Scientist: The target is an HPt domain-containing protein: MARRDLSGAVEFSRLEDFTLNDALVIEEVLNLFQQQAQLWAPLLEASHEGWRDAAHTIKGAASGIGAMKLSELAHAAEHGDVEGAPTRLERLKTGLDEALMDVAAYLHELQLKSLKG

The starting minibinder is: RKEAILGLLQNWIDSLEWIKRKIEKRLRRAKRRGDPQAKIDDFQGVVEQIEEFLANIRAFYDLVAAR

Predicted starting complex, target first:
Amino acid sequence: MARRDLSGAVEFSRLEDFTLNDALVIEEVLNLFQQQAQLWAPLLEASHEGWRDAAHTIKGAASGIGAMKLSELAHAAEHGDVEGAPTRLERLKTGLDEALMDVAAYLHELQLKSLKG
Amino acid sequence: RKEAILGLLQNWIDSLEWIKRKIEKRLRRAKRRGDPQAKIDDFQGVVEQIEEFLANIRAFYDLVAAR
């Protein structure tokens, strides 16, 4: 059953439309998004050479699942200068955490519905 | 629909391949410069994690495509 975003960080209705509300497919796509975040979080430090590339990748991944605020934060981090990168990356990490909390809550609800049937 | 899902997965695969190549280039540069082994190991670990993740996405892609 489709639900509205829990905090507004992710618009799950886009993914629900994509998948025709196939809960198993939605669950796996969101699991894959969570796994991606684990790859990117360590790179979101201005001292790492790959922070801009990681921001670029997060931008695309976020828009794919409807996390548009996160995508905007990633865009800002990607296109900003090196001097301001620590601040923009901190904001991006906060936005990523918010999106991940919504994803986790949504997945939990899907799993409960699957068990009850 | 199936095509929309496959398109999303393909975009993620393409992005992961792209960043893997970027990190591999940085890894080669770090080895040439004699950077600390901890930095080299960190880049290598990221590459290995991306490769494992790509395998997972490709397996799911194939499952969706087979339906």
């Amino acid at each position: 059953m489709a639900r509205r975003d829990l905090s507004g960080a992710v618009e799950f209705s886009r993914l629900e439309d994509f998948t025709l509300n196939d809960a198993l497919v939605i669950e796996e796509v969101l699991n894959l998004f969570q796994q991606q975040a684990q790859l990117w979080a360590p790179l979101l430090e201005a001292s790492h050479e790959g922070w801009r590339d990681a921001a670029h990748t997060i931008k695309g991944a976020a828009s794919g699942i409807g996390a548009m605020k996160l995508s905007e934060l990633a865009h800002a981090a990607e296109h900003g200068d090196v001097e301001g990168a620590p601040t923009r990356l901190e904001r991006l990490k906060t936005g990523l955490d918010e999106a991940l909390m919504d994803v986790a809550a949504y997945l939990h609800e899907l799993q409960l519905k699957s068990l009850k049937g | 629909r199936k095509e929309a899902i496959l398109g999303l997965l393909q975009n993620w695969i393409d992005s992961l391949e792209w960043i893997k190549r970027k990190i591999e280039k940085r890894l080669r540069r770090a080895k040439r410069r004699g950077d600390p082994q901890a930095k080299i190991d960190d880049f290598q670990g990221v590459v290995e994690q991306i490769e494992e993740f790509l395998a997972n996405i490709r397996a799911f892609y194939d499952l969706v495509a087979a339906r």

Colleague: All structures and binding effects here are model predictions, so experiments might show something different.

Scientist: What does W12I do to the binder?

Colleague: It is predicted to diminish binding, so the starting design remains the current lead. In helix 1, W12 nestles among the target's V29, L32, F33, A61 and I65. Isoleucine is probably too small to fill that hydrophobic pocket, though its own placement is uncertain.

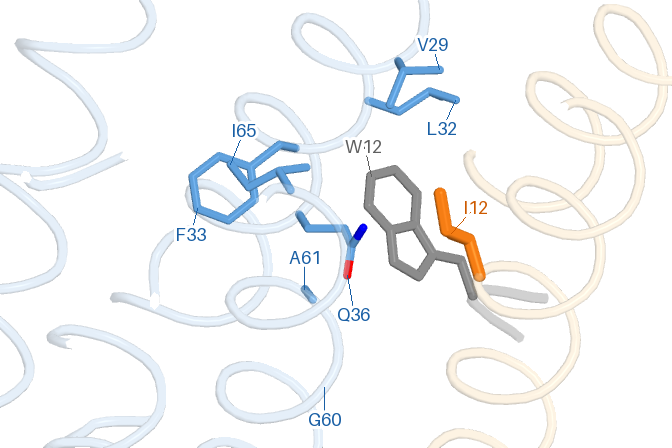
W12I beside target V29, L32, F33, A61 and I65, with the old side chain gray, the new one orange and target residues blue. Throughout, dashed lines are the polar contacts of just the one model drawn; the text counts only contacts that most of the models share.

Scientist: And F53H, in helix 2?

Colleague: That mutant comes out ahead in the prediction and becomes the current lead. Histidine keeps phenylalanine's contacts with target L32, Q35 and Q36, drops L39, and hydrogen-bonds to Q35 and the L32 backbone. Binder N56 also gains a hydrogen bond to Q35. A smaller side chain may fit better beside these glutamines.

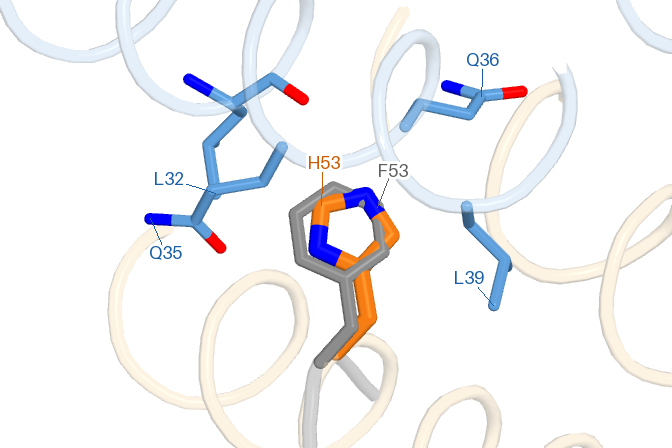
F53H with target L32, Q35, Q36 and L39.

Scientist: How about I19L, in helix 1?

Colleague: Predicted affinity is far higher, and the change is kept. Isoleucine touches target W40, D53 and A54, while leucine retains only D53. Binder L16 and I50 also leave W40, and Q49 leaves target L39. Meanwhile, binder W12 reaches target Q36, and H53 hydrogen-bonds to the target's Q35 backbone. Leucine suits helices and may let the binder settle differently, but the contacts don't explain so large a gain.

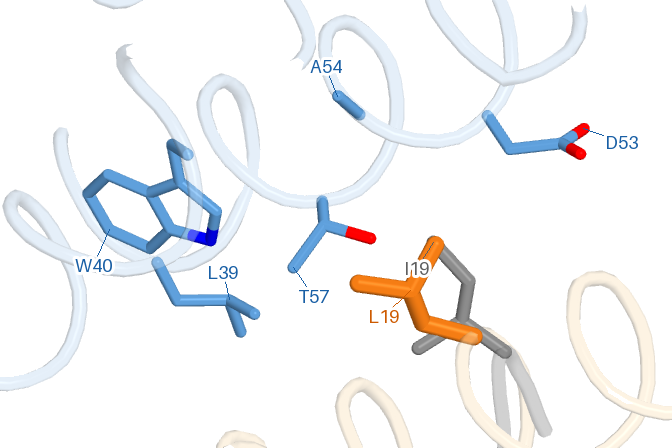
I19L with target W40, D53 and A54.

Scientist: What about S15D in helix 1 with D42H in helix 2?

Colleague: This is expected to be a weaker binder, so neither change stays. Position 15 only grazes the target either way. D42's hydrogen bond to target H48 gives way to histidine resting against P42 and H48. Binder L19 gains target T57, but F43 loses target H48, and R26 loses its hydrogen bond to the target's E49 backbone. Those losses may matter, though this pair cannot show which change is responsible.

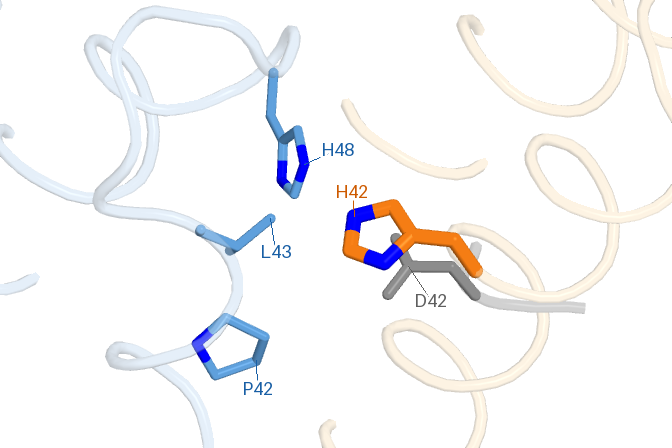
D42H with target P42, L43 and H48.

Scientist: What happens with I23F, in helix 1?

Colleague: It is predicted to boost binding and joins the current lead. Isoleucine only brushes target G50, whereas phenylalanine lies against both G50 and L43. The longer ring plausibly covers surface that isoleucine cannot reach.

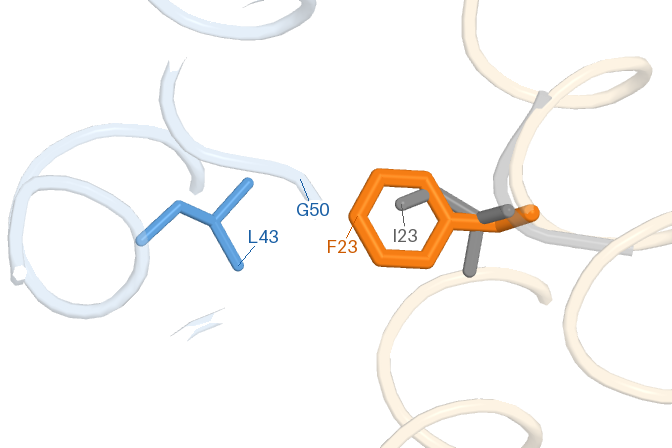
I23F with target L43 and G50.

Scientist: And Q49I, in helix 2?

Colleague: Predicted affinity is about the same, so Q49 stays. In this comparison both side chains lean on target L39, and glutamine's methylene groups may already provide enough nonpolar contact.

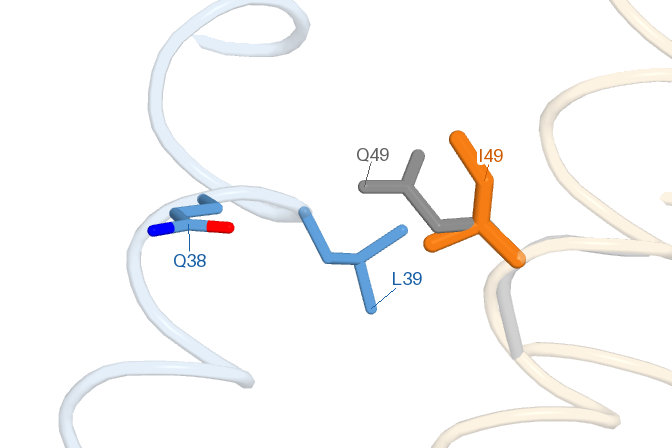
Q49I with target Q38 and L39.

Scientist: Suppose L8I in helix 1 comes with R67L at the binder's tail.

Colleague: The pair is predicted to be tolerated, without earning a place in the current lead. Either isomer at position 8 contacts target F18 and G64. L67 gives up arginine's salt bridge to target D22, which may be worth little at a flexible chain end.

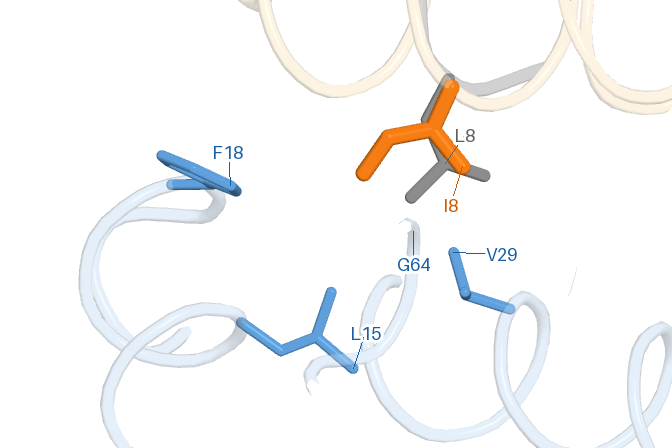
L8I with target F18 and G64.

Scientist: How does S15T fare?

Colleague: It comes out level in the prediction, and serine stays. Threonine's extra methyl group turns a glancing touch on target T57 into closer packing, apparently too little to matter.

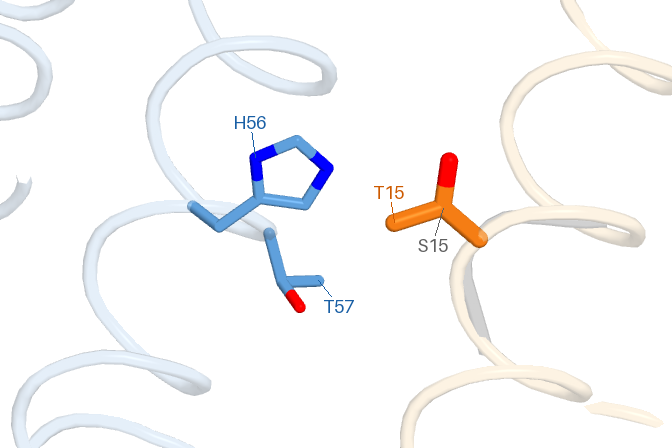
S15T with target H56 and T57.

Scientist: What of I5V, in helix 1, together with H53I?

Colleague: That is expected to be a stronger binder, and both changes carry forward. Valine keeps isoleucine's contacts with target F18, T19 and V25. I53 loses histidine's hydrogen bond to the target's Q35 backbone, but still touches Q35 and L39 and adds Q36. Compact nonpolar packing may outweigh that bond, although neither change can be credited alone.

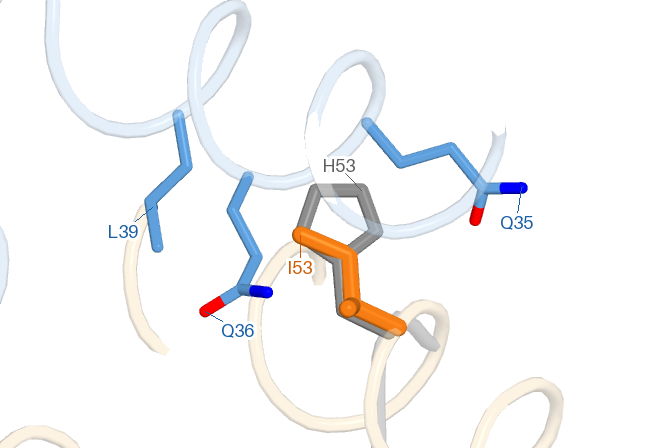
H53I with target Q35, Q36 and L39.

Scientist: And R26L, in helix 1?

Colleague: Predicted binding hardly moves, so R26 remains. Leucine still touches target E49 but loses the hydrogen bond to its backbone and the salt bridge to target D53. Binder L19 gains target T57. Perhaps competition from water limits what those polar links contribute.

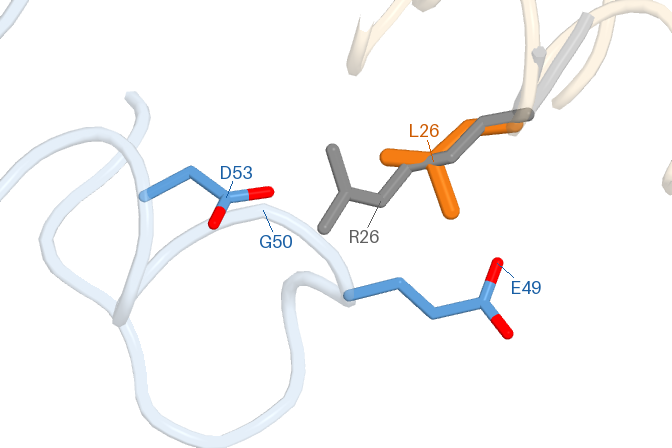
R26L with target E49, G50 and D53.

Scientist: What do Q49H and N56S do in helix 2?

Colleague: They leave predicted affinity much the same and are not kept. Histidine adds target Q38 to glutamine's L39 contact. The shorter serine loses the hydrogen bond to target Q35, only skimming it and L32, and binder F43 loses target H48. These effects could cancel, or each could be small.

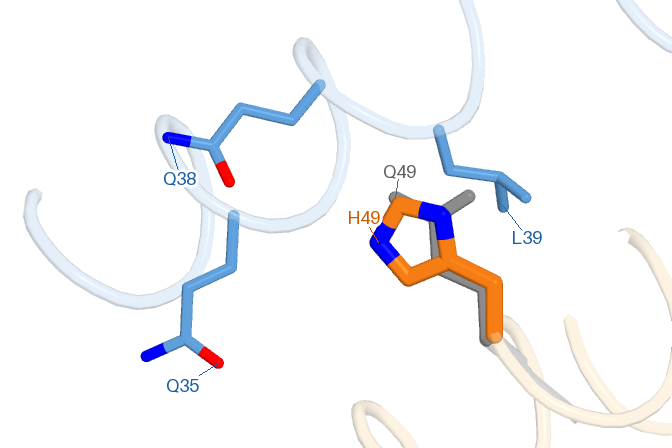
Q49H with target Q35, Q38 and L39.

Scientist: How about R1K, in the binder's opening loop?

Colleague: The prediction is roughly a tie, so arginine stays. Its backbone hydrogen bond to the backbone of target F18 is replaced by lysine resting on target L20. Binder F43 again leaves target H48. The chain end seems to accommodate either arrangement.

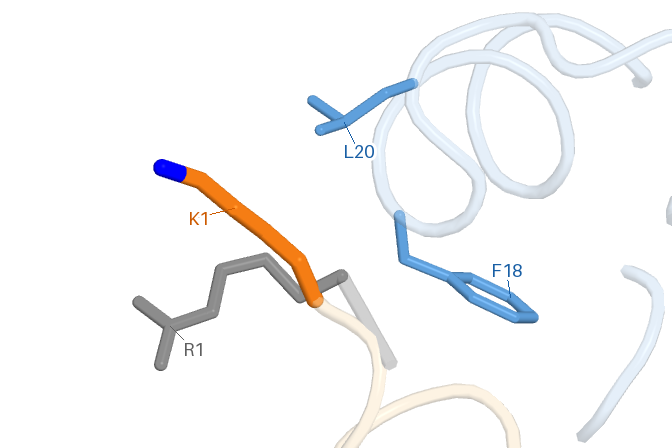
R1K with target F18 and L20.

Scientist: And R67F, at the other end?

Colleague: It is predicted to be tolerated, with no gain to carry forward. Phenylalanine finds no lasting partner, and the salt bridge to target D22 again looks dispensable.

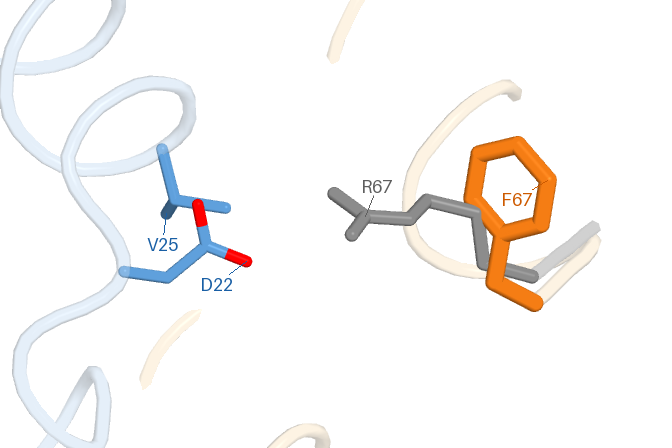
R67F with target D22 and V25.

Scientist: What about K22N with F23S, both in helix 1?

Colleague: The mutant comes out even in the prediction, leaving the current lead in place. Serine abandons the ring's contacts with target L43, H48 and G50. Asparagine keeps lysine's contact with target D53 and adds a hydrogen bond to it, while binder K39 settles against target E49. Given the earlier benefit of F23, these gains may offset its loss.

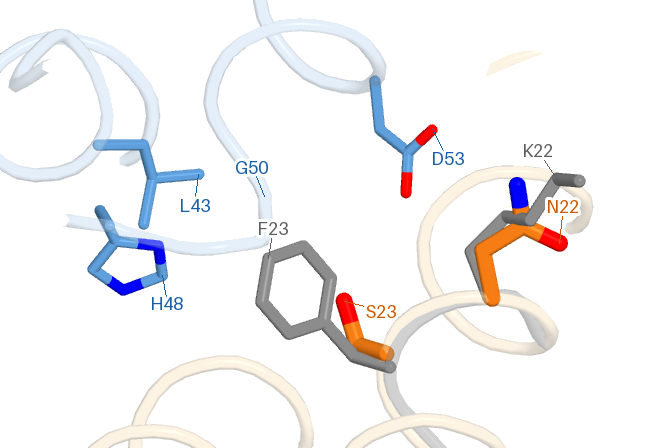
K22N and F23S with target L43, H48, G50 and D53.

Scientist: And A4L in helix 1 with K39N in helix 2?

Colleague: Expected binding is similar, and neither is adopted. Leucine sits on target F18 just as alanine does. N39 loses lysine's salt bridge to target E49, and binder F43 parts from target H48. The contacts don't show why those losses are tolerated.

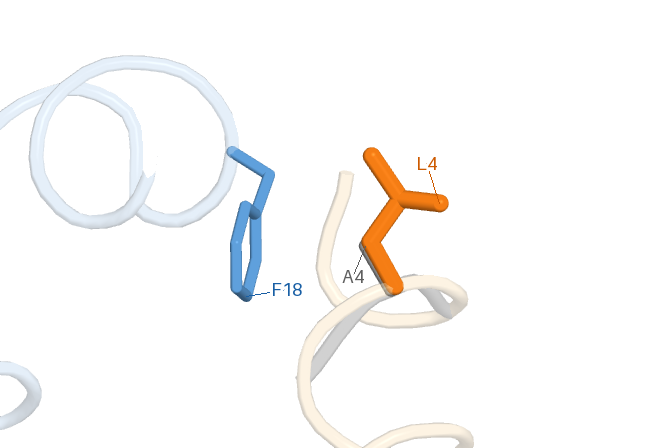
A4L with target F18.

Scientist: What does V5L do?

Colleague: Predicted affinity is essentially unchanged, so valine stays. Leucine holds target F18 and V25 but loses T19, suggesting that this patch accepts different aliphatic shapes.

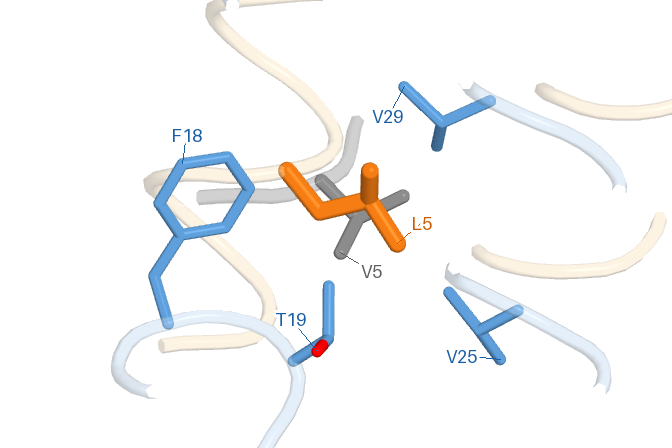
V5L with target F18, T19 and V25.

Scientist: And S15D by itself?

Colleague: It is predicted to be tolerated but brings no advantage, so it is left out. Serine grazes target T57, aspartate grazes T57 and G60, and binder F43 loses target H48. This points toward D42H as the damaging change in the earlier pair, although the current lead has changed since then.

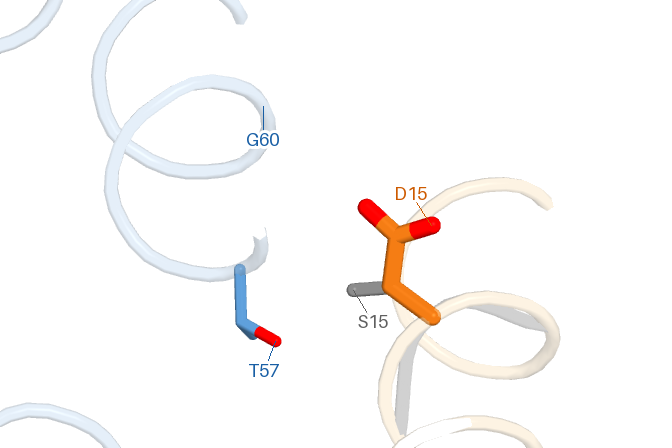
S15D with target T57 and G60.

Scientist: Which design is best overall?

Colleague: The current lead, carrying I5V, I19L, I23F and F53I, comes out far ahead of the start in the prediction, with a confidently modelled interface: RKEAVLGLLQNWIDSLEWLKRKFEKRLRRAKRRGDPQAKIDDFQGVVEQIEEILANIRAFYDLVAAR

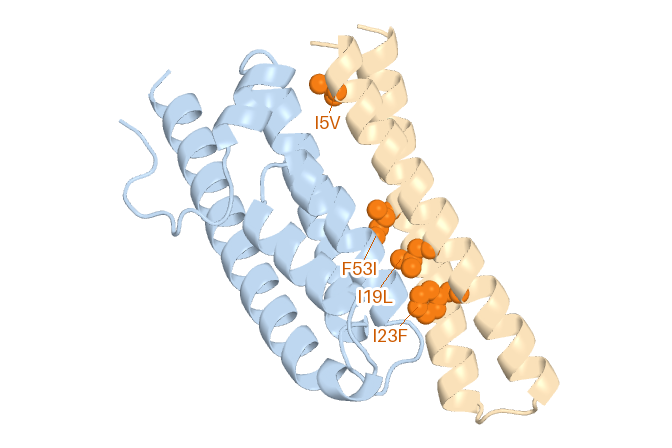
The final complex, with the target pale blue, the binder pale orange and side chains that differ from the start as orange spheres.

Scientist: So what does this target want from a binder?

Colleague: The predictions favor a large aromatic at binder position 12, where tryptophan fills the pocket formed by target V29, L32, F33, A61 and I65. Nearby, aliphatic residues at binder positions 5 and 8 cover target F18, while binder I57 and F60 cover target L32. Leucine is strongly preferred to isoleucine at binder position 19, and phenylalanine beats isoleucine at 23. At 53, facing target Q35 and Q36, they favor something smaller than phenylalanine: histidine or, alongside V5, isoleucine.

They argue against shrinking binder W12 to isoleucine and, less certainly, against disturbing binder D42's hydrogen bond to target H48. The salt bridges from binder positions 26, 39 and 67 each appear dispensable, and extra hydrophobicity at 49 or 67 brings no predicted benefit.